Mutating a nanobody against a bacterial ferredoxin family protein

The target is a bacterial ferredoxin family protein: MTARKVPRERIPWHPSVEIAKCTGCRVCYEFCQHGVYEWDETAGRPVVARPLNCLVGCSGCQPRCPAGAVSFPDVAEIAALIREIRRELTEGDQAANSRPNRRA

The starting binder is this nanobody, numbered sequentially rather than by an antibody scheme: QVQLQESGGGLVEAGGSLRLSCLGSGLTSSLIWEGWFRQAPGKEREFVASIFSRDGTTNYADSVKGRFTISRDNAKNTVYLQMSSLKPEDTAVYYCAGVTRSYPVVWGQGTQVTVSS

Predicted structure:
């Protein structure tokens, strides 16, 4: 049984940029090697264009933001969500494979 | 592992000029971005100017465009902020900041710039 991989799109792990604090320094965009960000030349700010490219648990751009504008979800909450989704998928697999014979 | 040290601050009359220097030491080849921030009394720290090491791309706050110029001398591991047409509103402590691939943002200790009218 190998069908318990949690789909990436169900995991809301990606950076958020607080616009009021952002100074337009481009650091997050230039640092990220996964293509999470694009640069909006008109606004002079980053766009989280491909949030699903962010590796779950990666937050390397946060401590490199000199303005403190980058944040991530709580790790413990994300871990709990992943466990809940994995349980749901496991129960779905067992229901699809066989139906237990209930006594009553 | 990288240290930054500012110099060149001081007292200057409005309309005058100053050049700030940010000397890098340690693993300075790892710097990918350097910039200047400033903080006036009672205000939050604000971005002034930045330069990327890879392509020399510069950025400026709107309040300093046309008056301030950032540059870098790679041989001396030094970033400069040439300030011209100074105004009393430019009075602040100026901080140099640097970003590496491996470490969080590195800050200098700051240098005071005071512009009198």
């Amino acid at each position: 049984m190998t069908a318990r991989k949690v789909p990436r799109e169900r995991i809301p792990w990606h950076p958020s940029v607080e616009i009021a604090k952002c100074t337009g320094c481009r650091v997050c965009y230039e640092f990220c090697q996964h293509g999470v960000y694009e640069w909006d030349e008109t606004a002079g700010r980053p766009v989280v264009a491909r949030p699903l490219n962010c590796l779950v648990g990666c937050s390397g751009c946060q401590p490199r933001c000199p303005a403190g504008a980058v944040s991530f979800p709580d790790v413990a909450e994300i871990a709990a969500l992943i466990r809940e989704i994995r349980r749901e998928l496991t129960e779905g697999d067992q229901a699809a494979n066989s139906r237990p014979n209930r006594r009553a | 592992q990288v240290q930054l040290q500012e110099s060149g601050g001081g007292l200057v009359e409005a309309g005058g000029s100053l050049r700030l220097s940010c000397l890098g030491s340690g693993l300075t080849s790892s710097l990918i971005w350097e910039g200047w921030f400033r903080q006036a009394p009672g205000k939050e720290r604000e971005f002034v100017a930045s330069i990327f090491s890879r392509d020399g791309t510069t950025n400026y706050a709107d309040s300093v465009k046309g008056r301030f110029t950032i540059s870098r001398d790679n041989a001396k591991n030094t970033v400069y902020l040439q300030m011209s047409s100074l105004k009393p509103e430019d009075t602040a402590v100026y901080y140099c900041a640097g970003v590496t691939r491996s470490y969080p943002v590195v800050w200098g200790q700051g240098t005071q710039v005071t512009v009198s009218s």

However plausible they seem, the structures and binding effects below are computed, not measured.

Problem: Binder F52 lies in CDR2 and has no assignable contacts, since the starting design cannot be placed reliably on the target. Is the F52->Y variant a weaker or stronger partner?

Solution: Apparently neither, by prediction, so the starting design remains the parent on which variants are built. The new hydroxyl lets Y52 hydrogen-bond to target E30, but this brings no clear overall gain.

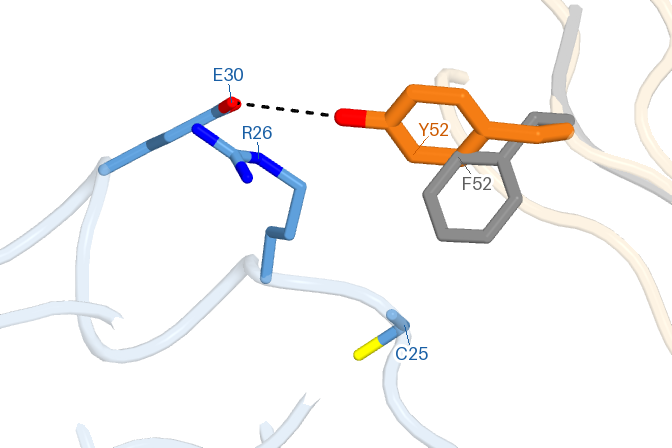
F52->Y, with the old binder laid onto the new pose, the old side chain gray, the new one orange, and target C25, R26 and E30 blue. Here and below, any dashes link polar atoms that lie close in one sampled model; the description keeps to bonds found in a majority of the models.

Problem: Binder V99 and R101, in CDR3, also lack dependable contacts. What happens to affinity when V99->F/R101->N is introduced?

Solution: Predicted affinity falls, and the pair is dropped. The binder's placement stays uncertain, so contacts cannot explain the loss.

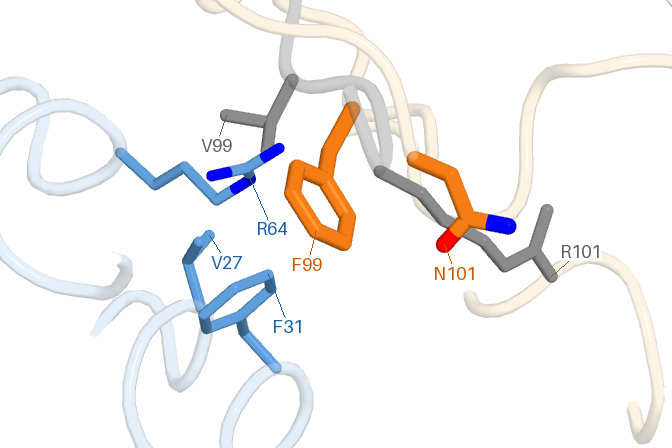
V99->F/R101->N beside target V27, F31 and R64.

Problem: Binder W33 sits in CDR1, its partners undefined in this parent. How would binding shift if the binder took on W33->A?

Solution: It would likely weaken, according to the model, so W33 stays. Alanine gives up a broad aromatic surface, but without a trustworthy pose that is only a possible cause.

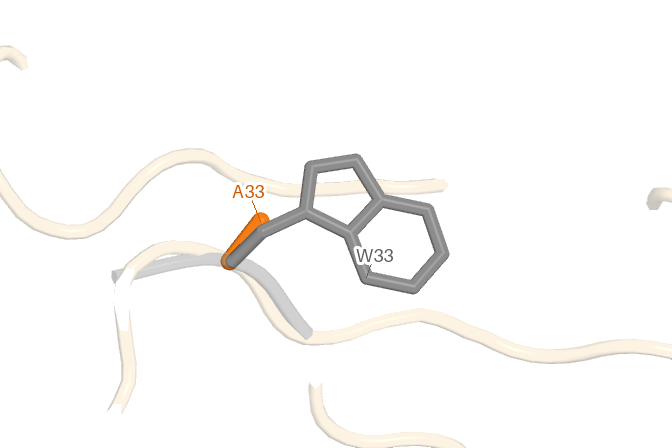
W33->A, with the old binder laid onto the new pose and no target residue close enough to draw.

Problem: Binder R101 puts a long, positively charged side chain in CDR3, with no established partner. R101->V: keep or toss?

Solution: Keep; predicted binding improves, and this variant becomes the parent. The binder now has a defined pose, with V101 resting against target E30 and F31 and its backbone hydrogen-bonded to target R64. A compact hydrophobic group probably suits the F31 ring, and removing a positive charge near R64 may also help.

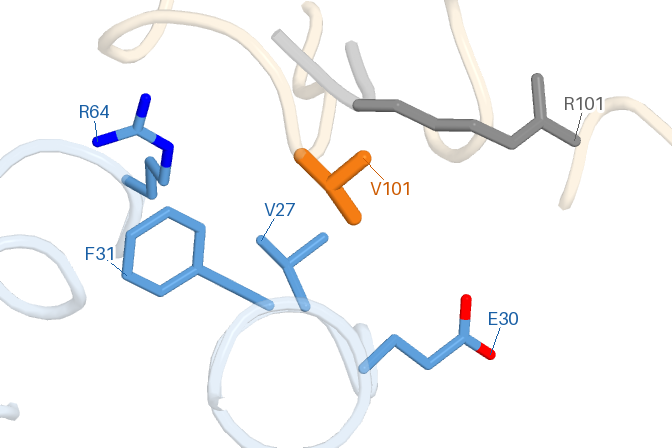
R101->V among target V27, E30, F31 and R64, with the old binder laid onto the new pose.

Problem: Binder E34, in CDR1, makes no lasting target contact, while T100, in CDR3, only grazes target V27 and R64. Would E34->M/T100->S make the binder better?

Solution: Probably, yes, and by a large predicted margin. Both mutations enter the parent. The contacts offer no explanation, as M34 stays off the interface and S100 grazes the same residues. Methionine may suit the nanobody's core, or serine may ease the loop's shape, but neither can be credited alone.

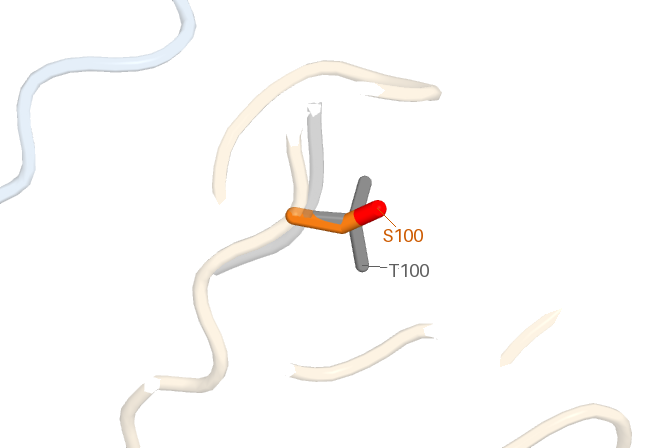
T100->S, with no target residue near enough to show.

Problem: Binder F52 now lies against target C25 and R26. Is the F52->H variant a weaker or stronger partner?

Solution: Stronger, the prediction suggests, and H52 is carried forward. It gives up the R26 contact but stays against C25 and hydrogen-bonds to that residue's backbone. Histidine likely suits this target loop by combining a flat ring with polar nitrogens. The particular bond may matter, since tyrosine's bond to target E30 brought no gain in the starting design.

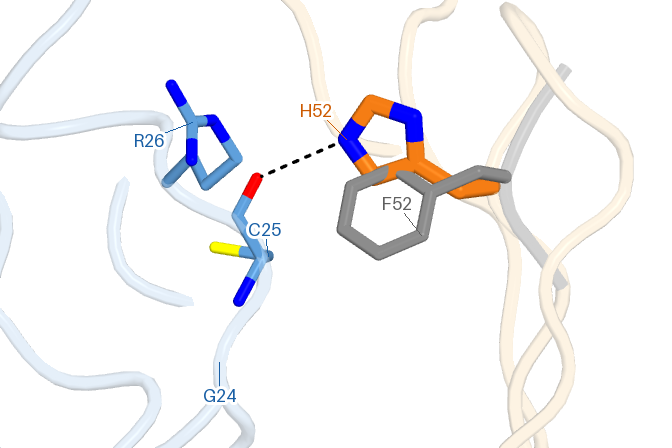
F52->H next to target G24, C25 and R26.

Problem: Binder W33 covers target T23, C25 and P66, and binder S100 brushes target V27 and R64. What happens to affinity with W33->Q/S100->K?

Solution: Computed affinity falls sharply, and the parent stands. The variant has no reliable pose. Glutamine may fail to replace the indole's packing, and lysine may crowd the loop or repel R64. The earlier loss with W33->A supports a role for the ring.

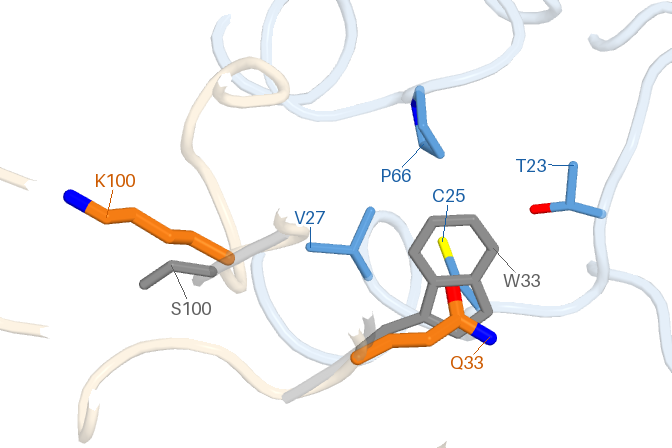
W33->Q/S100->K laid onto the parent's pose, with target T23, C25, V27 and P66.

Problem: Binder V99 nestles against target V27 and P66, while its neighbor S100 skims target V27 and R64. How would binding shift with V99->L/S100->F?

Solution: It is predicted to weaken greatly, so neither mutation is kept. The binder loses its defined placement. Both side chains grow, which suggests that this stretch of CDR3 has little spare room, though either could be responsible.

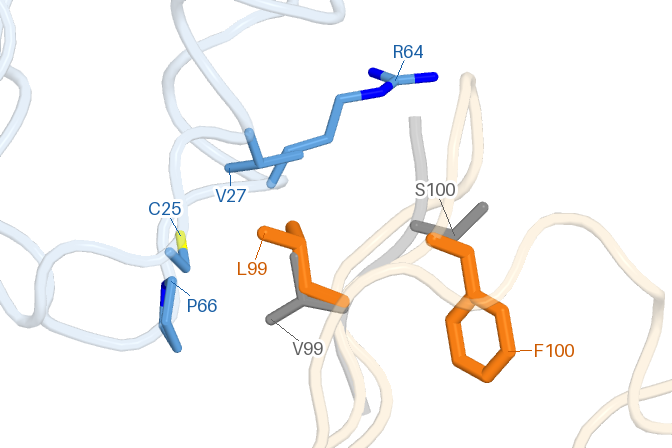
V99->L/S100->F laid onto the parent's pose, with target C25, V27, R64 and P66.

Problem: Binder V101 touches target E30 and F31, and both it and its CDR3 neighbor S102 hydrogen-bond to target R64 through their backbones. V101->A/S102->R: keep or toss?

Solution: Toss; modelled binding worsens. The backbone bonds survive and binder H52 gains contact with target R26, but A101 holds on to F31 while losing E30. Thinner packing could account for the loss, as could a new positive charge beside R64.

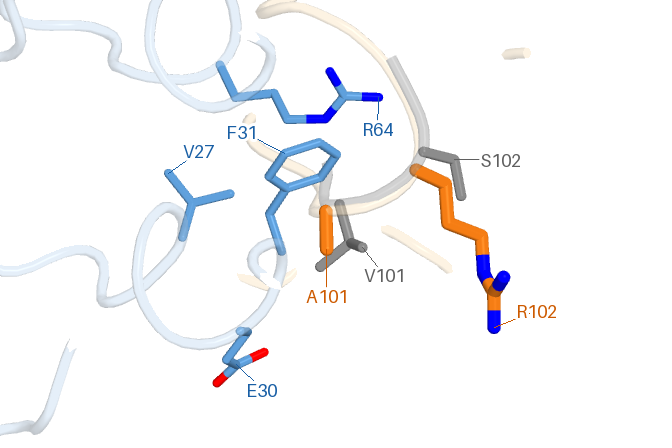
V101->A/S102->R facing target V27, E30, F31 and R64.

Problem: Binder S100 has only glancing contact with target V27 and R64. Would S100->G make the binder better?

Solution: Probably not; it looks far worse in the prediction, and serine stays. G100 still grazes R64, and losing a faint touch on V27 hardly explains so large an effect. Glycine's flexibility may unsettle the loop that presents the neighboring residues.

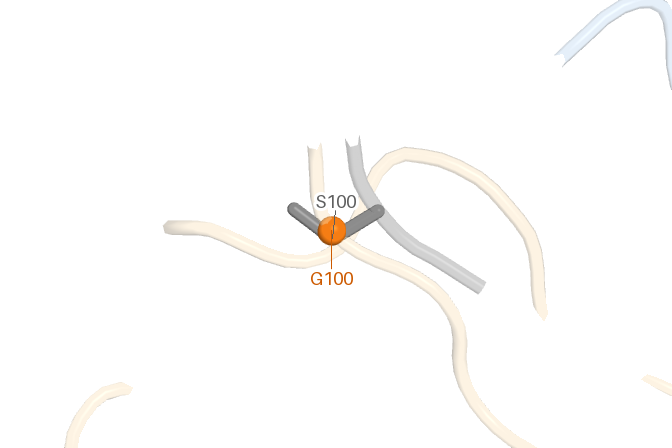
S100->G, with no target residue within drawing distance.

Problem: Binder N59, in CDR2, just reaches target T23, while binder V99 leans on target V27 and P66. Is the N59->F/V99->K variant a weaker or stronger partner?

Solution: Much weaker, as computed, and the parent is retained. No dependable pose emerges. Placing a charged lysine against nonpolar valine and proline is a plausible cause, although the bulkier F59 may contribute.

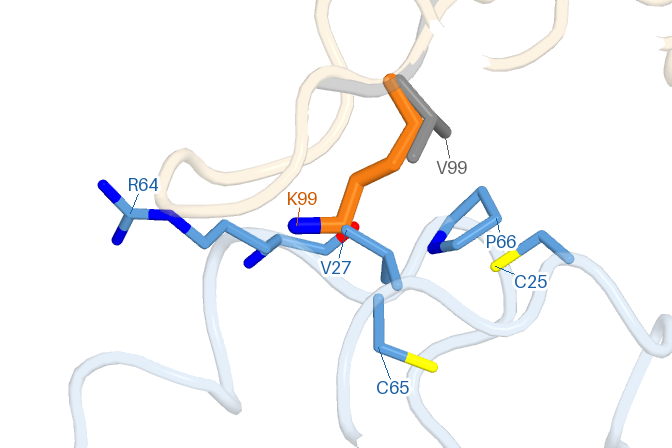
V99->K laid onto the parent's pose, with target C25, V27, R64, C65 and P66.

Problem: Binder V101 meets E30 and F31 on a target helix, with its backbone bonded to target R64. What happens to affinity when V101->W is introduced?

Solution: Predicted affinity drops steeply, so valine stays. W101 still contacts E30 and F31, but neither its backbone nor that of binder S102 bonds to R64. Binder W33 also loses target T23, and binder V105 loses target C25. The large ring seems to pry apart the surrounding interface.

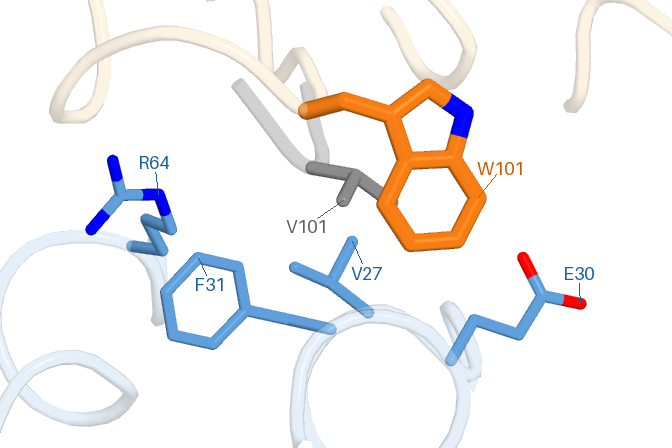
V101->W beside target V27, E30, F31 and R64.

Problem: Binder S102 engages target R64 through a backbone hydrogen bond. How would binding shift if the binder took on S102->E?

Solution: It is not expected to shift appreciably, and the parent stays. E102 keeps the backbone bond. Glutamate can pair with arginine, but no salt bridge appears here, suggesting that the main chain does the work.

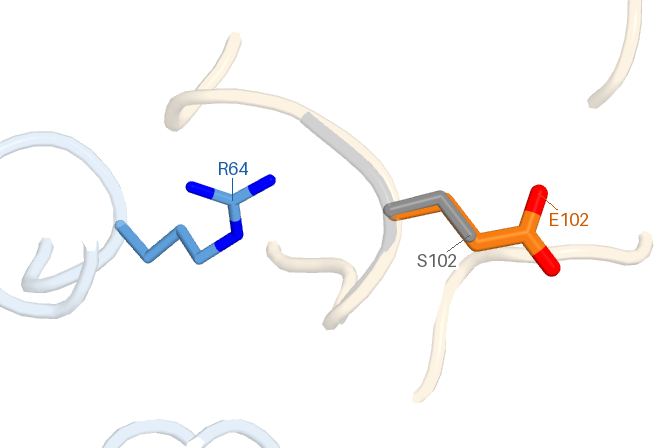
S102->E alongside target R64.

Problem: Binder V99 sits against target V27 and P66, and the backbone of binder S102 bonds to target R64. V99->T/S102->A: keep or toss?

Solution: Toss; predicted binding worsens. All those contacts persist, so they do not reveal why. Threonine resembles valine in shape but swaps a methyl for a hydroxyl, which may be costly against a nonpolar patch. An effect from A102 cannot be excluded.

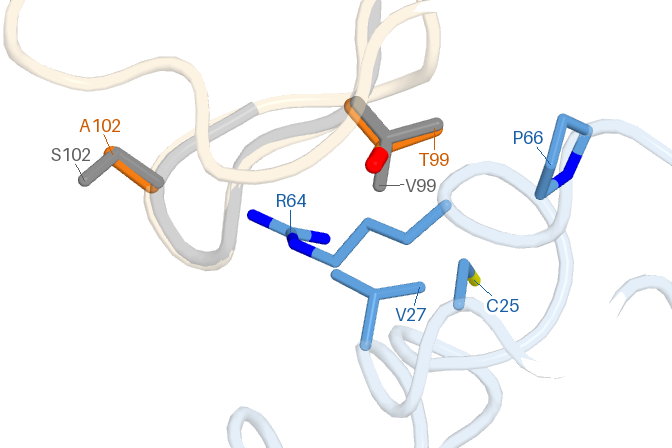
V99->T/S102->A near target C25, V27, R64 and P66.

Problem: Binder I32, in CDR1, rests on target V27, while binder V101 contacts target E30 and F31 and bonds to R64. Would I32->N/V101->L make the binder better?

Solution: Probably not; the modelled result is far worse, and both mutations are discarded. N32 only brushes V27 and E30, whereas L101 keeps valine's contacts and adds V27. Lost hydrophobic packing at position 32 is a reasonable explanation, but leucine's extra bulk could also strain the fit.

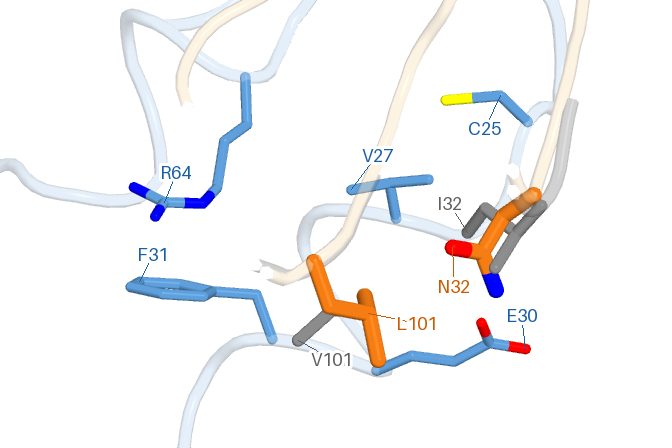
I32->N/V101->L among target C25, V27, E30, F31 and R64.

Problem: Binder V105, in CDR3, shares a backbone-to-backbone hydrogen bond with target P63 and fits against target R64, C65 and P66. Is the V105->H variant a weaker or stronger partner?

Solution: Far weaker, it appears from the prediction, so V105 remains. The variant cannot be placed with confidence. A larger, more polar ring probably fits this spot poorly and may pull the backbones out of bonding range.

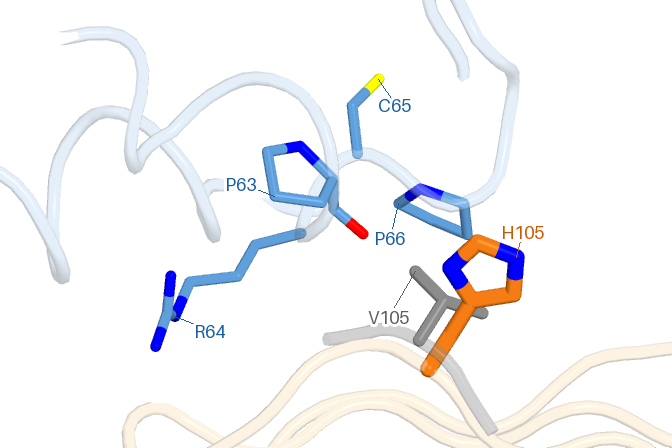
V105->H next to target P63, R64, C65 and P66.

Problem: Binder S102 has a small polar side chain and a backbone bond to target R64. What happens to affinity with S102->G?

Solution: Predicted affinity holds about steady, and the parent is unchanged. G102 makes the same bond, supporting the inference that the side chain here adds little. Glycine thus fares very differently here than at nearby position 100.

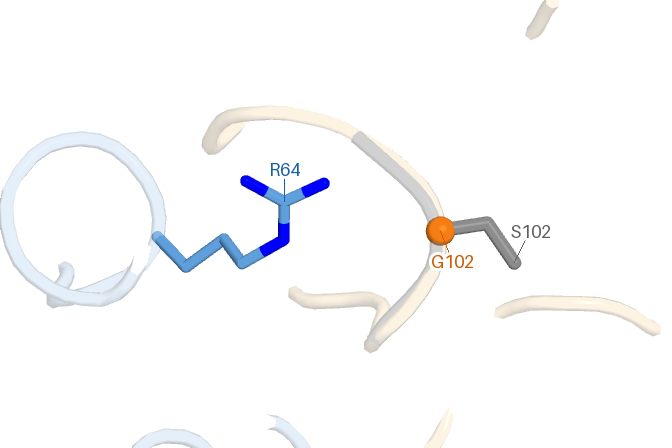
S102->G beside target R64.

The best design overall carries E34->M/F52->H/T100->S/R101->V. It is predicted to bind far better than the starting design, with a confidently modelled interface.

Its sequence is: QVQLQESGGGLVEAGGSLRLSCLGSGLTSSLIWMGWFRQAPGKEREFVASIHSRDGTTNYADSVKGRFTISRDNAKNTVYLQMSSLKPEDTAVYYCAGVSVSYPVVWGQGTQVTVSS

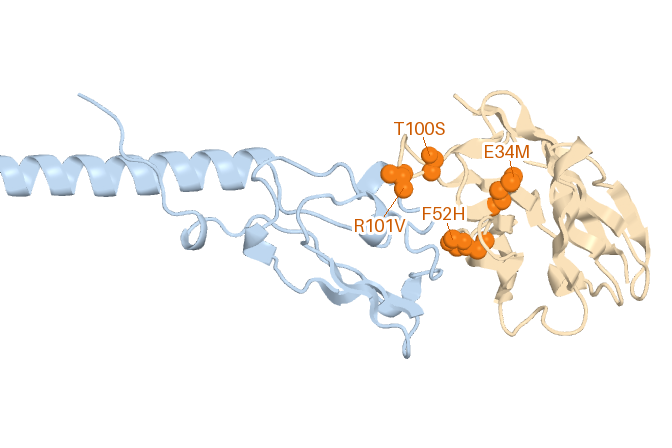
The whole final complex, with the target pale blue, the binder pale orange and side chains that differ from the start as orange spheres.

Against this target, the predictions favor compact hydrophobic side chains in CDR3: binder V99 on target V27 and P66, binder V101 on target E30 and F31, and binder V105 on target R64, C65 and P66. These accompany hydrogen bonds from the binder backbone at 101 and 102 to target R64, and at 105 to target P63, which binder P104 also touches. Position 102 accepts serine, glutamate or glycine about equally. Serine is favored over glycine at 100, while the gain from M34 and S100 is established only for the pair.

Around this center, the favored design sets binder I32 on target V27, the broad ring of binder W33 over target T23, C25 and P66, and the polar ring of binder H52 within bonding reach of the target C25 backbone. Framework aromatics, never varied here, complete the surface: F37 meets target T23, P66 and A67, F47 meets T23, and W107 meets P66. Binder R54 lies near the like-charged target R26, a possible but untested liability.

The predictions argue against alanine at binder position 33, glycine at 100, arginine or tryptophan at 101, and histidine at 105. Less directly, the paired mutations warn against bulk at 99 or 100, polarity at 32, 33 or 99, and shrinking 101. Above all, they favor snug nonpolar packing that leaves the backbone hydrogen bonds intact.